Changes to a nanobody modelled against a DUF1289 domain-containing protein

A tryptophan in a helix is the most distinctive residue of this site on a DUF1289 domain-containing protein from Pseudomonadota. Around it lie aliphatic helix residues and loops that combine prolines, cysteines and charged side chains. The binder is a 126-residue nanobody (VHH). All structures and effects described here are model predictions, and none has been tested by experiment.

Target sequence: MSAAAGARPTPVRSPCTNICRIDDATGWCVGCGRTLAEIARWGTTDDADRDAVMAQLPARMGHGRGL

Starting nanobody sequence: DVQLVESGGGLVQAGGSLRLSCAASGFTFSDYLMYWGRQAPGKGREWVSGISSGNGITAYASSVKGRFTISRDNAKNTLYLQMNNLKPEDTALYYCVKLDIYYDYYDDGWYEYDYWGQGTQVTVSS

Predicted starting complex, target first:
């Protein structure tokens, strides 16, 4: 749906699954591992930045799990 | 329909303060991370500040850290930005932003995009 004037959504691939809650202890989203700053810039940054962040997420999401 | 309506902008001298508000409707405001973004004349859009949905965690772009304070009132469905010690380089159209995340069954993948409101103009004179 086209939004009001000033809204120009350009969808990008998201690592999140509709849950964006920031864990206070880690500073990461519990659903995807991104920080709040990474989430806030995701739609306006470039592919290289997103790719660099995506590469870090498995380690963040696996941290403390051990399996 | 998602609606984001910014207000509180204006003309202010350098060193001054403004408080921006964003009235949100068409979604459950308290469930969502919210952001302020801005666009200066002749520049691209940039993020300014974000706030989490439930635990009040905030983040700030380095250019505004220590001068701007983001807050929200979930009972009023309103996002705020208190801007202190304003500088001419803060001159921009300021936007309230909602992140939307959805699943695309055709691509079997998750996508996201930002809904930006219509903006409120902040002009800081020297």
């Amino acid at each position: 749906m086209s939004a009001a004037a000033g809204a120009r959504p350009t969808p990008v691939r998201s690592p999140c699954t509709n849950i964006c809650r920031i864990d206070d202890a880690t500073g990461w989203c519990v659903g995807c591992g991104r920080t709040l700053a990474e989430i806030a810039r995701w739609g306006t940054t470039d592919d290289a930045d997103r790719d660099a962040v995506m590469a870090q997420l498995p380690a963040r999401m696996g941290h403390g799990r051990g399996l | 329909d998602v609606q984001l309506v910014e207000s509180g902008g204006g003309l202010v001298q350098a060193g001054g303060s403004l408080r921006l508000s964003c009235a949100a409707s068409g979604f459950t405001f308290s469930d969502y991370l919210m952001y302020w973004g801005r666009q200066a004349p002749g520049k691209g859009r940039e993020w300014v500040s974000g706030i989490s949905s439930g635990n009040g965690i905030t983040a700030y772009a380095s250019s505004v850290k220590g001068r701007f304070t983001i807050s929200r009132d979930n009972a009023k469905n309103t996002l705020y930005l208190q801007m202190n010690n304003l500088k001419p380089e803060d001159t921009a159209l300021y936007y309230c932003v909602k992140l939307d995340i959805y699943y695309d069954y055709y691509d079997d993948g998750w996508y996201e995009y930002d809904y930006w409101g219509q903006g409120t103009q902040v002009t800081v004179s020297s």

Numbering is sequential along each chain and follows no antibody scheme. In the starting complex, the nanobody's CDR3 runs along the target loop from Pro9 to Asn18, with its Glu112 reaching target Arg34 and Trp42. CDR2 meets target Ile22 and Asp24, while CDR1 and framework Trp47 face the target helix around Leu36 and Ala40. Every change is in the nanobody, and each mutant is made from and compared with the running best, initially the starting design.

(1) Mutant I57K/Y111F is predicted to boost binding and becomes the running best. In CDR2, Lys57 lies against target Ile22 and Asp24 as isoleucine did, now bringing a positive charge near the aspartate, though no salt bridge appears. In CDR3, Phe111 keeps the tyrosine's contacts with target Pro11, Val12 and Arg13, so the hydroxyl seems unnecessary for this packing. Nanobody Leu33 also gains contact with target Ile22. The benefit cannot be assigned to either change alone.

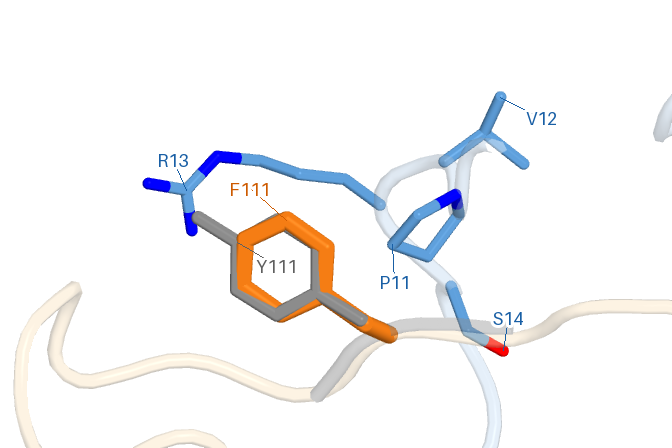
Y111F is shown beside target Pro11, Val12, Arg13 and Ser14, with the old side chain in gray, the new one in orange and target residues in blue. Each close-up shows one of several predicted models, with close polar atoms joined by dashes; the description keeps to bonds found in a majority of the models.

(2) For G56N/I101N/F111D, the predicted effect is strongly negative, and the model cannot place the nanobody reliably. Gly56 in CDR2 has no lasting contact, but in CDR3, Ile101 rests on target Cys16, Thr17 and Asn18, and Phe111 covers Pro11 to Arg13. Making both of these hydrophobic side chains polar plausibly removes much of the loop's packing.

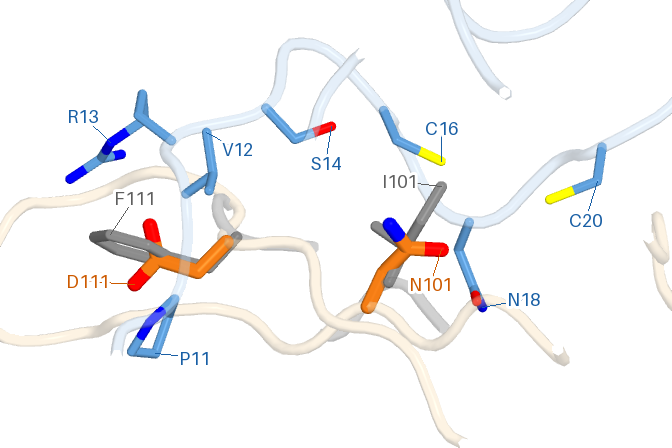
F111D and I101N are shown with target Pro11 to Ser14, Cys16, Asn18 and Cys20.

(3) Mutant Y32R/S52N/D114L is expected to enhance affinity greatly and takes over as the running best. Ser52 in CDR2 only rested against target Ile22, whereas the longer Asn52 also hydrogen-bonds to the Ile22 backbone and to Asp24. Arg32 in CDR1 gives up the tyrosine's contact with target Ile19, and CDR3 position 114 remains peripheral as leucine.

Elsewhere, nanobody Tyr35 gains packing and a hydrogen bond at target Leu36, and the Lys57 backbone bonds to target Asp24. Nanobody Leu33, Trp47 and Ile101 lose contact with target Ile39, Arg41 and Thr17, respectively. The new bonds from Asn52 offer the most direct explanation, although that change is not tested alone.

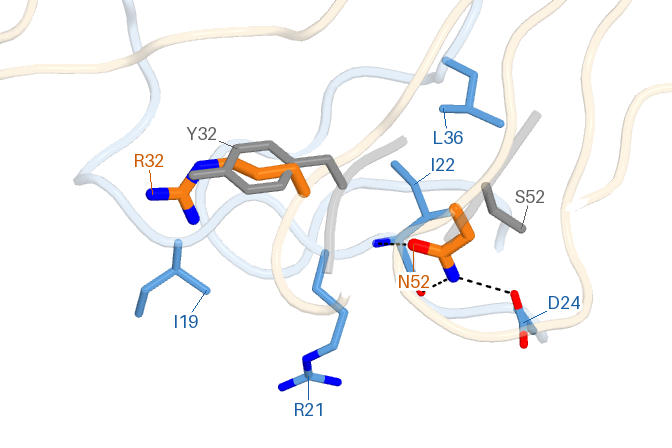
S52N and Y32R are shown with target Ile19, Arg21, Ile22, Asp24 and Leu36.

(4) Mutant L33I/Y102A/D107Y leaves predicted binding essentially unchanged and is not carried forward. In CDR1, Ile33 keeps target Leu36 but trades Cys20 and Ile22 for Ile39. In CDR3, Ala102 loses the tyrosine's contact with target Pro11, while Tyr107 bonds through its backbone to target Arg13, which aspartate only grazed. Nanobody Tyr113 also reaches target Arg8. These gains and losses may cancel, or each may matter little.

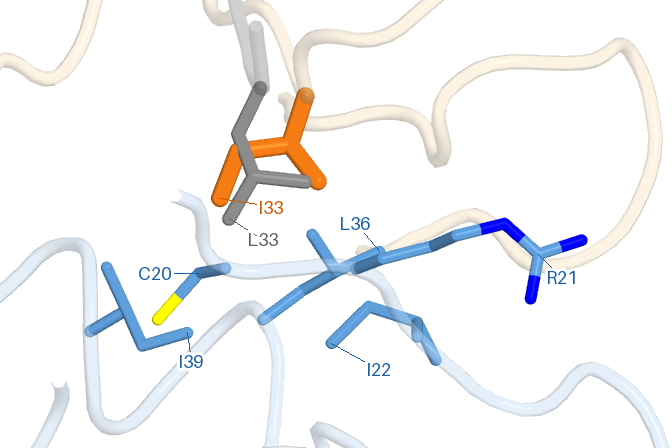
L33I is shown among target Cys20, Arg21, Ile22, Leu36 and Ile39.

(5) The calculation strongly disfavors S53T/F111T/L114R, which yields no dependable complex. Ser53 in CDR2 only brushes target Arg21, and Leu114 is similarly marginal near target Pro9 and Ala40. Threonine at 111 is too small to reproduce the ring's coverage of target Pro11 to Arg13, making it a likely contributor, though the added branch at 53 or charge at 114 could also interfere.

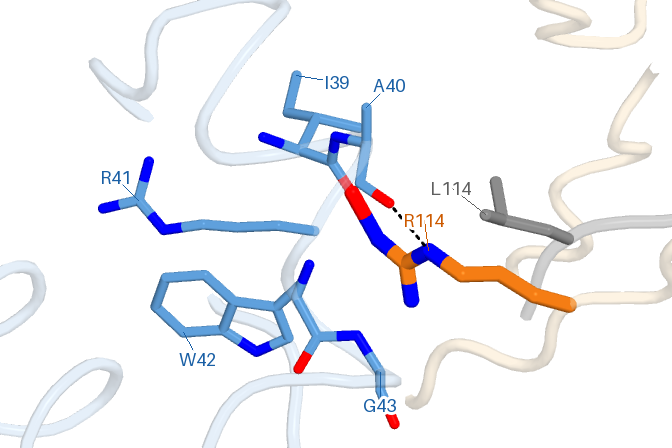
L114R is shown near target Ile39, Ala40, Arg41, Trp42 and Gly43.

(6) Mutant Y35R/G50R/E112P is predicted to diminish binding sharply, with no trustworthy binding geometry. Tyr35 in CDR1 lies on target Leu36, Ile39 and Ala40, and Gly50 in CDR2 sits just off Leu36, so two long, charged arginines would confront a nonpolar patch. Glu112 pairs backbone to backbone with target Val12, hydrogen-bonds to Ser14, lies against Trp42 and forms a salt bridge with Arg34. Proline has neither its backbone NH nor its carboxylate.

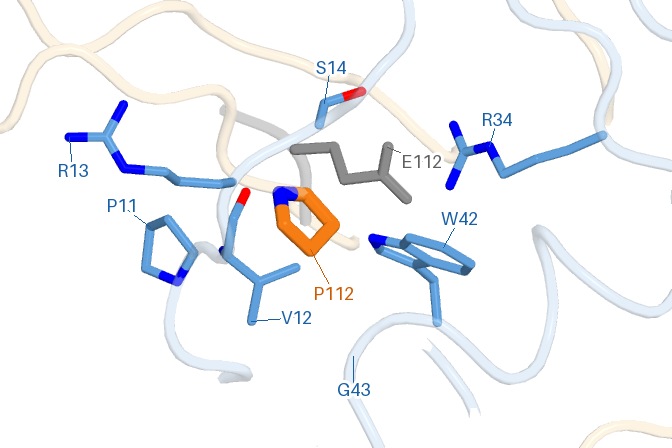
E112P, with the mutant laid onto the earlier design's pose, is shown with target Pro11 to Ser14, Arg34, Trp42 and Gly43.

(7) Mutant N52D/D107Y/F111Y is expected to reduce affinity. Asp52 still touches target Ile22 but loses both hydrogen bonds, probably because a carboxylate cannot donate them and is repelled by target Asp24. Nanobody Lys57 loses its bond to that aspartate and its contact with target Gly27, and Tyr35 leaves target Ile39. Tyr107 makes no lasting contact here. Tyr111 retains the ring's packing and adds a hydrogen bond to target Arg13, which does not rescue the mutant.

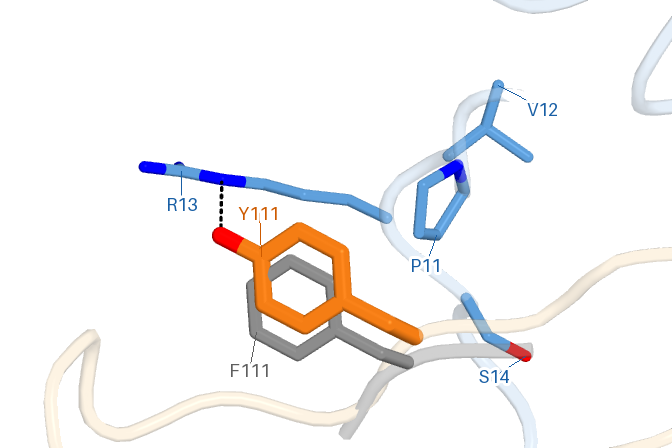
F111Y is shown with target Pro11, Val12, Arg13 and Ser14.

(8) The predicted effect of F111L/L114I is large and negative. Leu111 keeps only target Arg13, giving up Pro11 and Val12, and nanobody Tyr102 also leaves Pro11. Ile114 loses the faint contacts that leucine had. New contacts from nanobody Leu33 to target Ile39 and from Tyr113 to target Arg8 do not compensate. Hydrophobicity alone appears insufficient at 111, where a flat ring can cover the proline and its neighbors together.

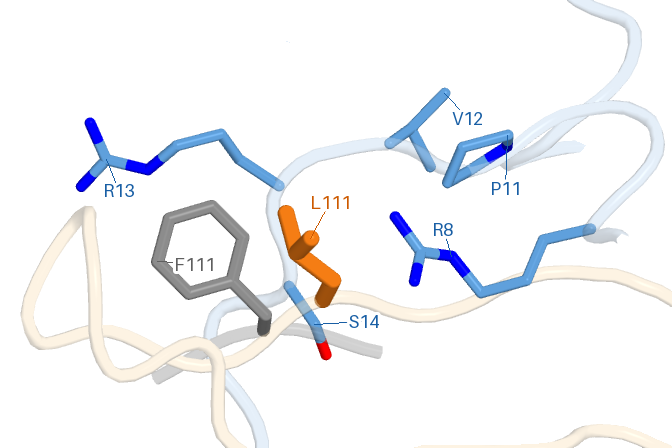
F111L is shown with target Arg8 and Pro11 to Ser14.

(9) Mutant I51W/N55I/F111M is heavily disfavored by the calculation, and its placement on the target is uncertain. In CDR2, Ile51 scarcely reaches target Leu36 and Asn55 has no persistent contact, so bulky or hydrophobic replacements may act mainly on the loop's shape. Flexible methionine at 111 again removes the ring that lies over target Pro11 to Arg13.

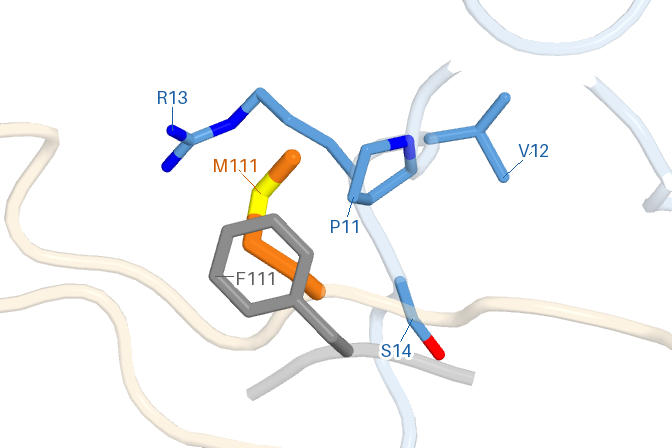
F111M is shown beside target Pro11, Val12, Arg13 and Ser14.

(10) For I51V/S53F, a steep fall in affinity is expected, and no reliable complex emerges. The original side chains only skim target Leu36 and Arg21, respectively, so lost contacts do not explain the result. Both flank nanobody Asn52, and a smaller residue on one side or a bulky ring on the other might disturb its position.

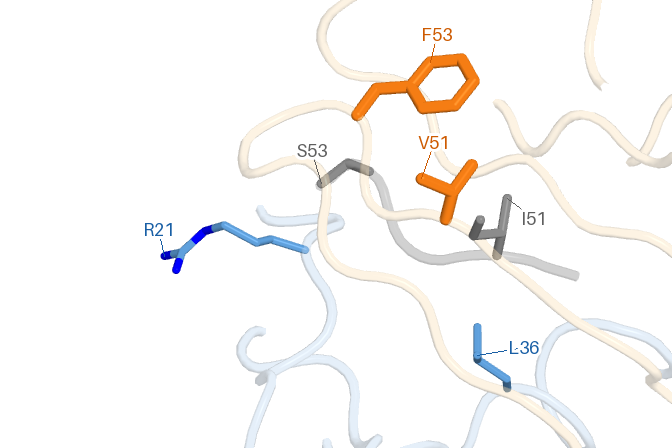
I51V and S53F are shown with target Arg21 and Leu36.

(11) Mutant N52L/D108E is predicted to diminish binding severely, leaving the docking unresolved. Leucine resembles asparagine in size, but its side chain cannot hydrogen-bond to the target's Ile22 backbone or Asp24. The CDR3 change merely lengthens an acid that hardly meets target Arg13, so the loss of the amide is the likelier cause.

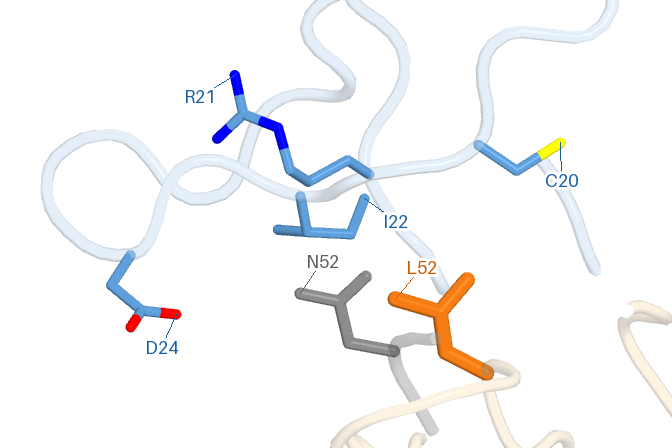
N52L is shown with target Cys20, Arg21, Ile22 and Asp24.

(12) With L33V/N55R/E112I, the predicted effect is strongly negative, and the model finds no convincing arrangement. Valine shortens a side chain that spans target Cys20, Ile22 and Leu36, while arginine adds bulk and charge at the noncontacting position 55. Unlike proline, isoleucine at 112 keeps a backbone NH, but it too cannot form the salt bridge to target Arg34 or a side-chain bond to Ser14. The two mutants together suggest that the acid matters, although neither isolates it.

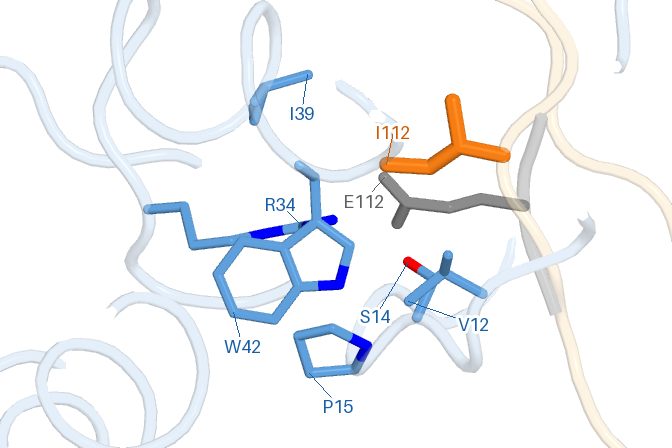
E112I is shown with target Val12, Ser14, Pro15, Arg34, Ile39 and Trp42.

(13) Mutant Y35F/D107S has no appreciable effect on predicted binding, so the running best stands. Phe35 loses the hydrogen bond to the target's Leu36 backbone but still covers Leu36, Ile39 and Ala40. Ser107, like aspartate, only grazes target Arg13. The ring at 35 therefore seems to matter more than its hydroxyl.

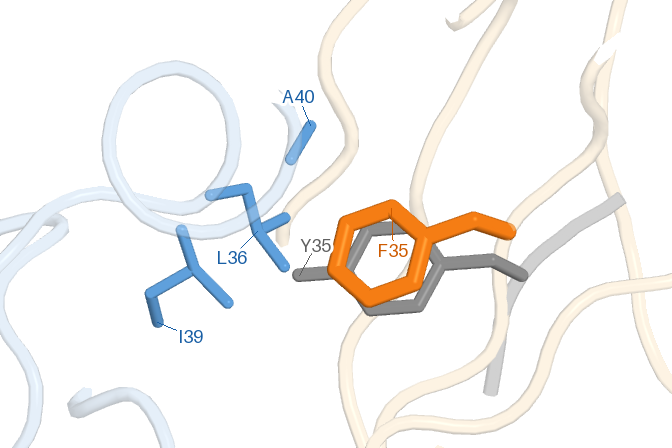
Y35F is shown against target Leu36, Ile39 and Ala40.

(14) Mutant N52S/A59F/F111Y is expected to reduce affinity substantially. Returning to serine at 52 removes both hydrogen bonds, leaving only packing on target Ile22, while Tyr111 keeps the same partners as phenylalanine. In CDR2, Phe59 extends the alanine's contact with target Leu36 to Ala37, and may crowd its neighbors: nanobody Trp47, Lys57 and Tyr35 lose target Ala37, Leu36 and Ile39, respectively.

Nanobody Asp31 and Leu33 gain contact with target Ile19 and Ile39, and Trp47 bonds to the target's Ala40 backbone. These additions do not offset the losses, and the result again fits a preference for asparagine at 52.

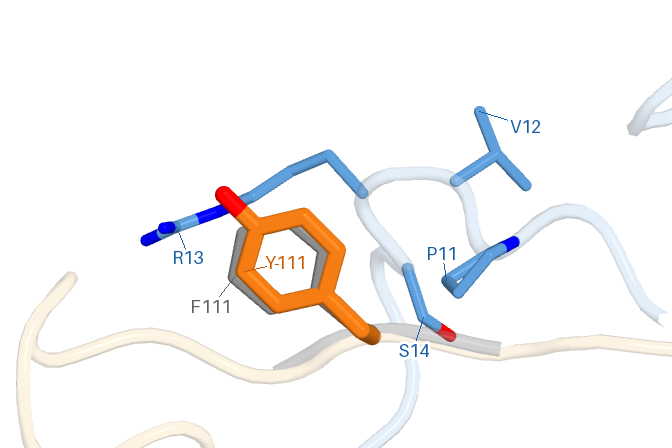
F111Y is shown next to the target loop from Pro11 to Ser14.

(15) The calculation disfavors G50L/F111W by a wide margin and gives no credible pose. Leucine adds a side chain where glycine leaves room near target Leu36. Tryptophan preserves aromatic character over target Pro11 to Arg13 but is much larger than phenylalanine. Either could cause crowding, and this mutant does not distinguish them.

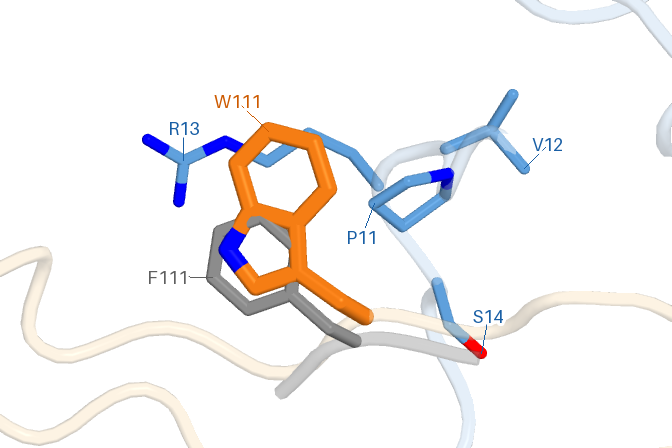
F111W is shown with target Pro11, Val12, Arg13 and Ser14.

(16) Mutant D31T/G56F/T58P is predicted to diminish binding. Position 31 in CDR1 stays marginal, shifting from target Cys20 to Ile19, and Pro58, like threonine, only brushes target Leu36. Phe56 packs against target Asp24, which glycine hardly reached, but nanobody Lys57 loses its bond to Asp24 and its contacts with target Ile22 and Gly27. Replacing a flexible glycine and introducing a proline on opposite sides of Lys57 probably alters the CDR2 backbone.

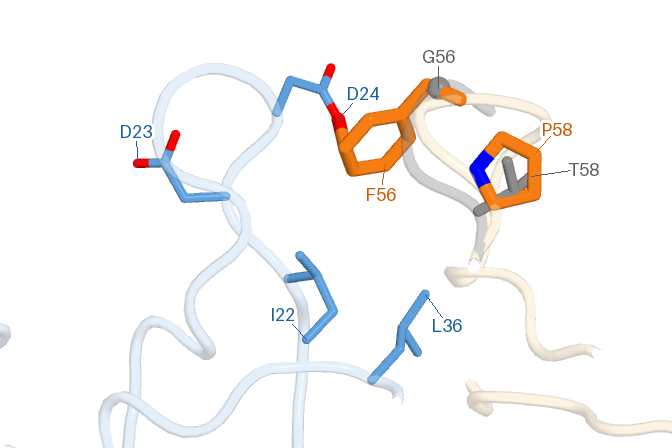
G56F and T58P are shown with target Ile22, Asp23, Asp24 and Leu36.

(17) For N52V/I101W/F111Q, the predicted effect is strongly negative, with no well-defined complex. Valine lacks the amide that bonds to target Ile22 and Asp24. Tryptophan may be too large for the space Ile101 fills against target Cys16, Asn18 and Cys20, and glutamine replaces the ring over target Pro11 to Arg13 with a flexible polar chain. Any of these could account for the loss.

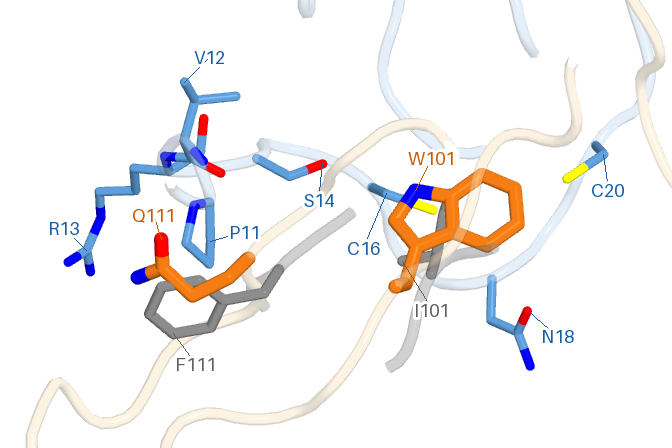
F111Q and I101W are shown with target Pro11 to Ser14, Cys16, Asn18 and Cys20.

The best design overall is mutant 3, which carries Y32R/S52N/I57K/Y111F/D114L relative to the start. It is predicted to bind far better than the starting nanobody, and its interface is modelled with moderate confidence.

Final nanobody sequence: DVQLVESGGGLVQAGGSLRLSCAASGFTFSDRLMYWGRQAPGKGREWVSGINSGNGKTAYASSVKGRFTISRDNAKNTLYLQMNNLKPEDTALYYCVKLDIYYDYYDDGWFEYLYWGQGTQVTVSS

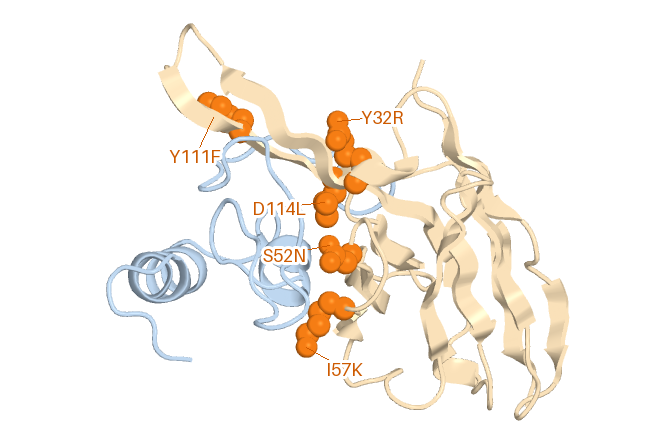
The whole final complex is shown with the target in pale blue, the nanobody in pale orange and the side chains that differ from the start as orange spheres.

The predictions favor a binder whose CDR3 follows the target's Pro11 to Ser14 loop, with backbone hydrogen bonds from Trp110 to target Ser14 and from Glu112 to target Val12. They favor phenylalanine at 111 over the proline, and glutamate at 112 to meet target Arg34 and Trp42. In CDR2, they favor asparagine at 52, donating hydrogen bonds to the target's Ile22 backbone and Asp24, with Lys57 alongside. The target's nonpolar surface around Cys20, Leu36, Ile39 and Ala40 suits aliphatic side chains at nanobody positions 33, 99 and 101, together with Trp47 and a ring at 35, either tyrosine or phenylalanine. Position 107 appears tolerant.

Because the changes come in groups, the cautions for single positions are inferences. The calculations argue against nonaromatic residues at 111, loss of the acid at 112, and acidic, hydrophobic or shorter replacements at 52. They also discourage added bulk at 50, 53, 59 and 101 and stiffening of CDR2 around Lys57, even where a larger side chain offers a new contact.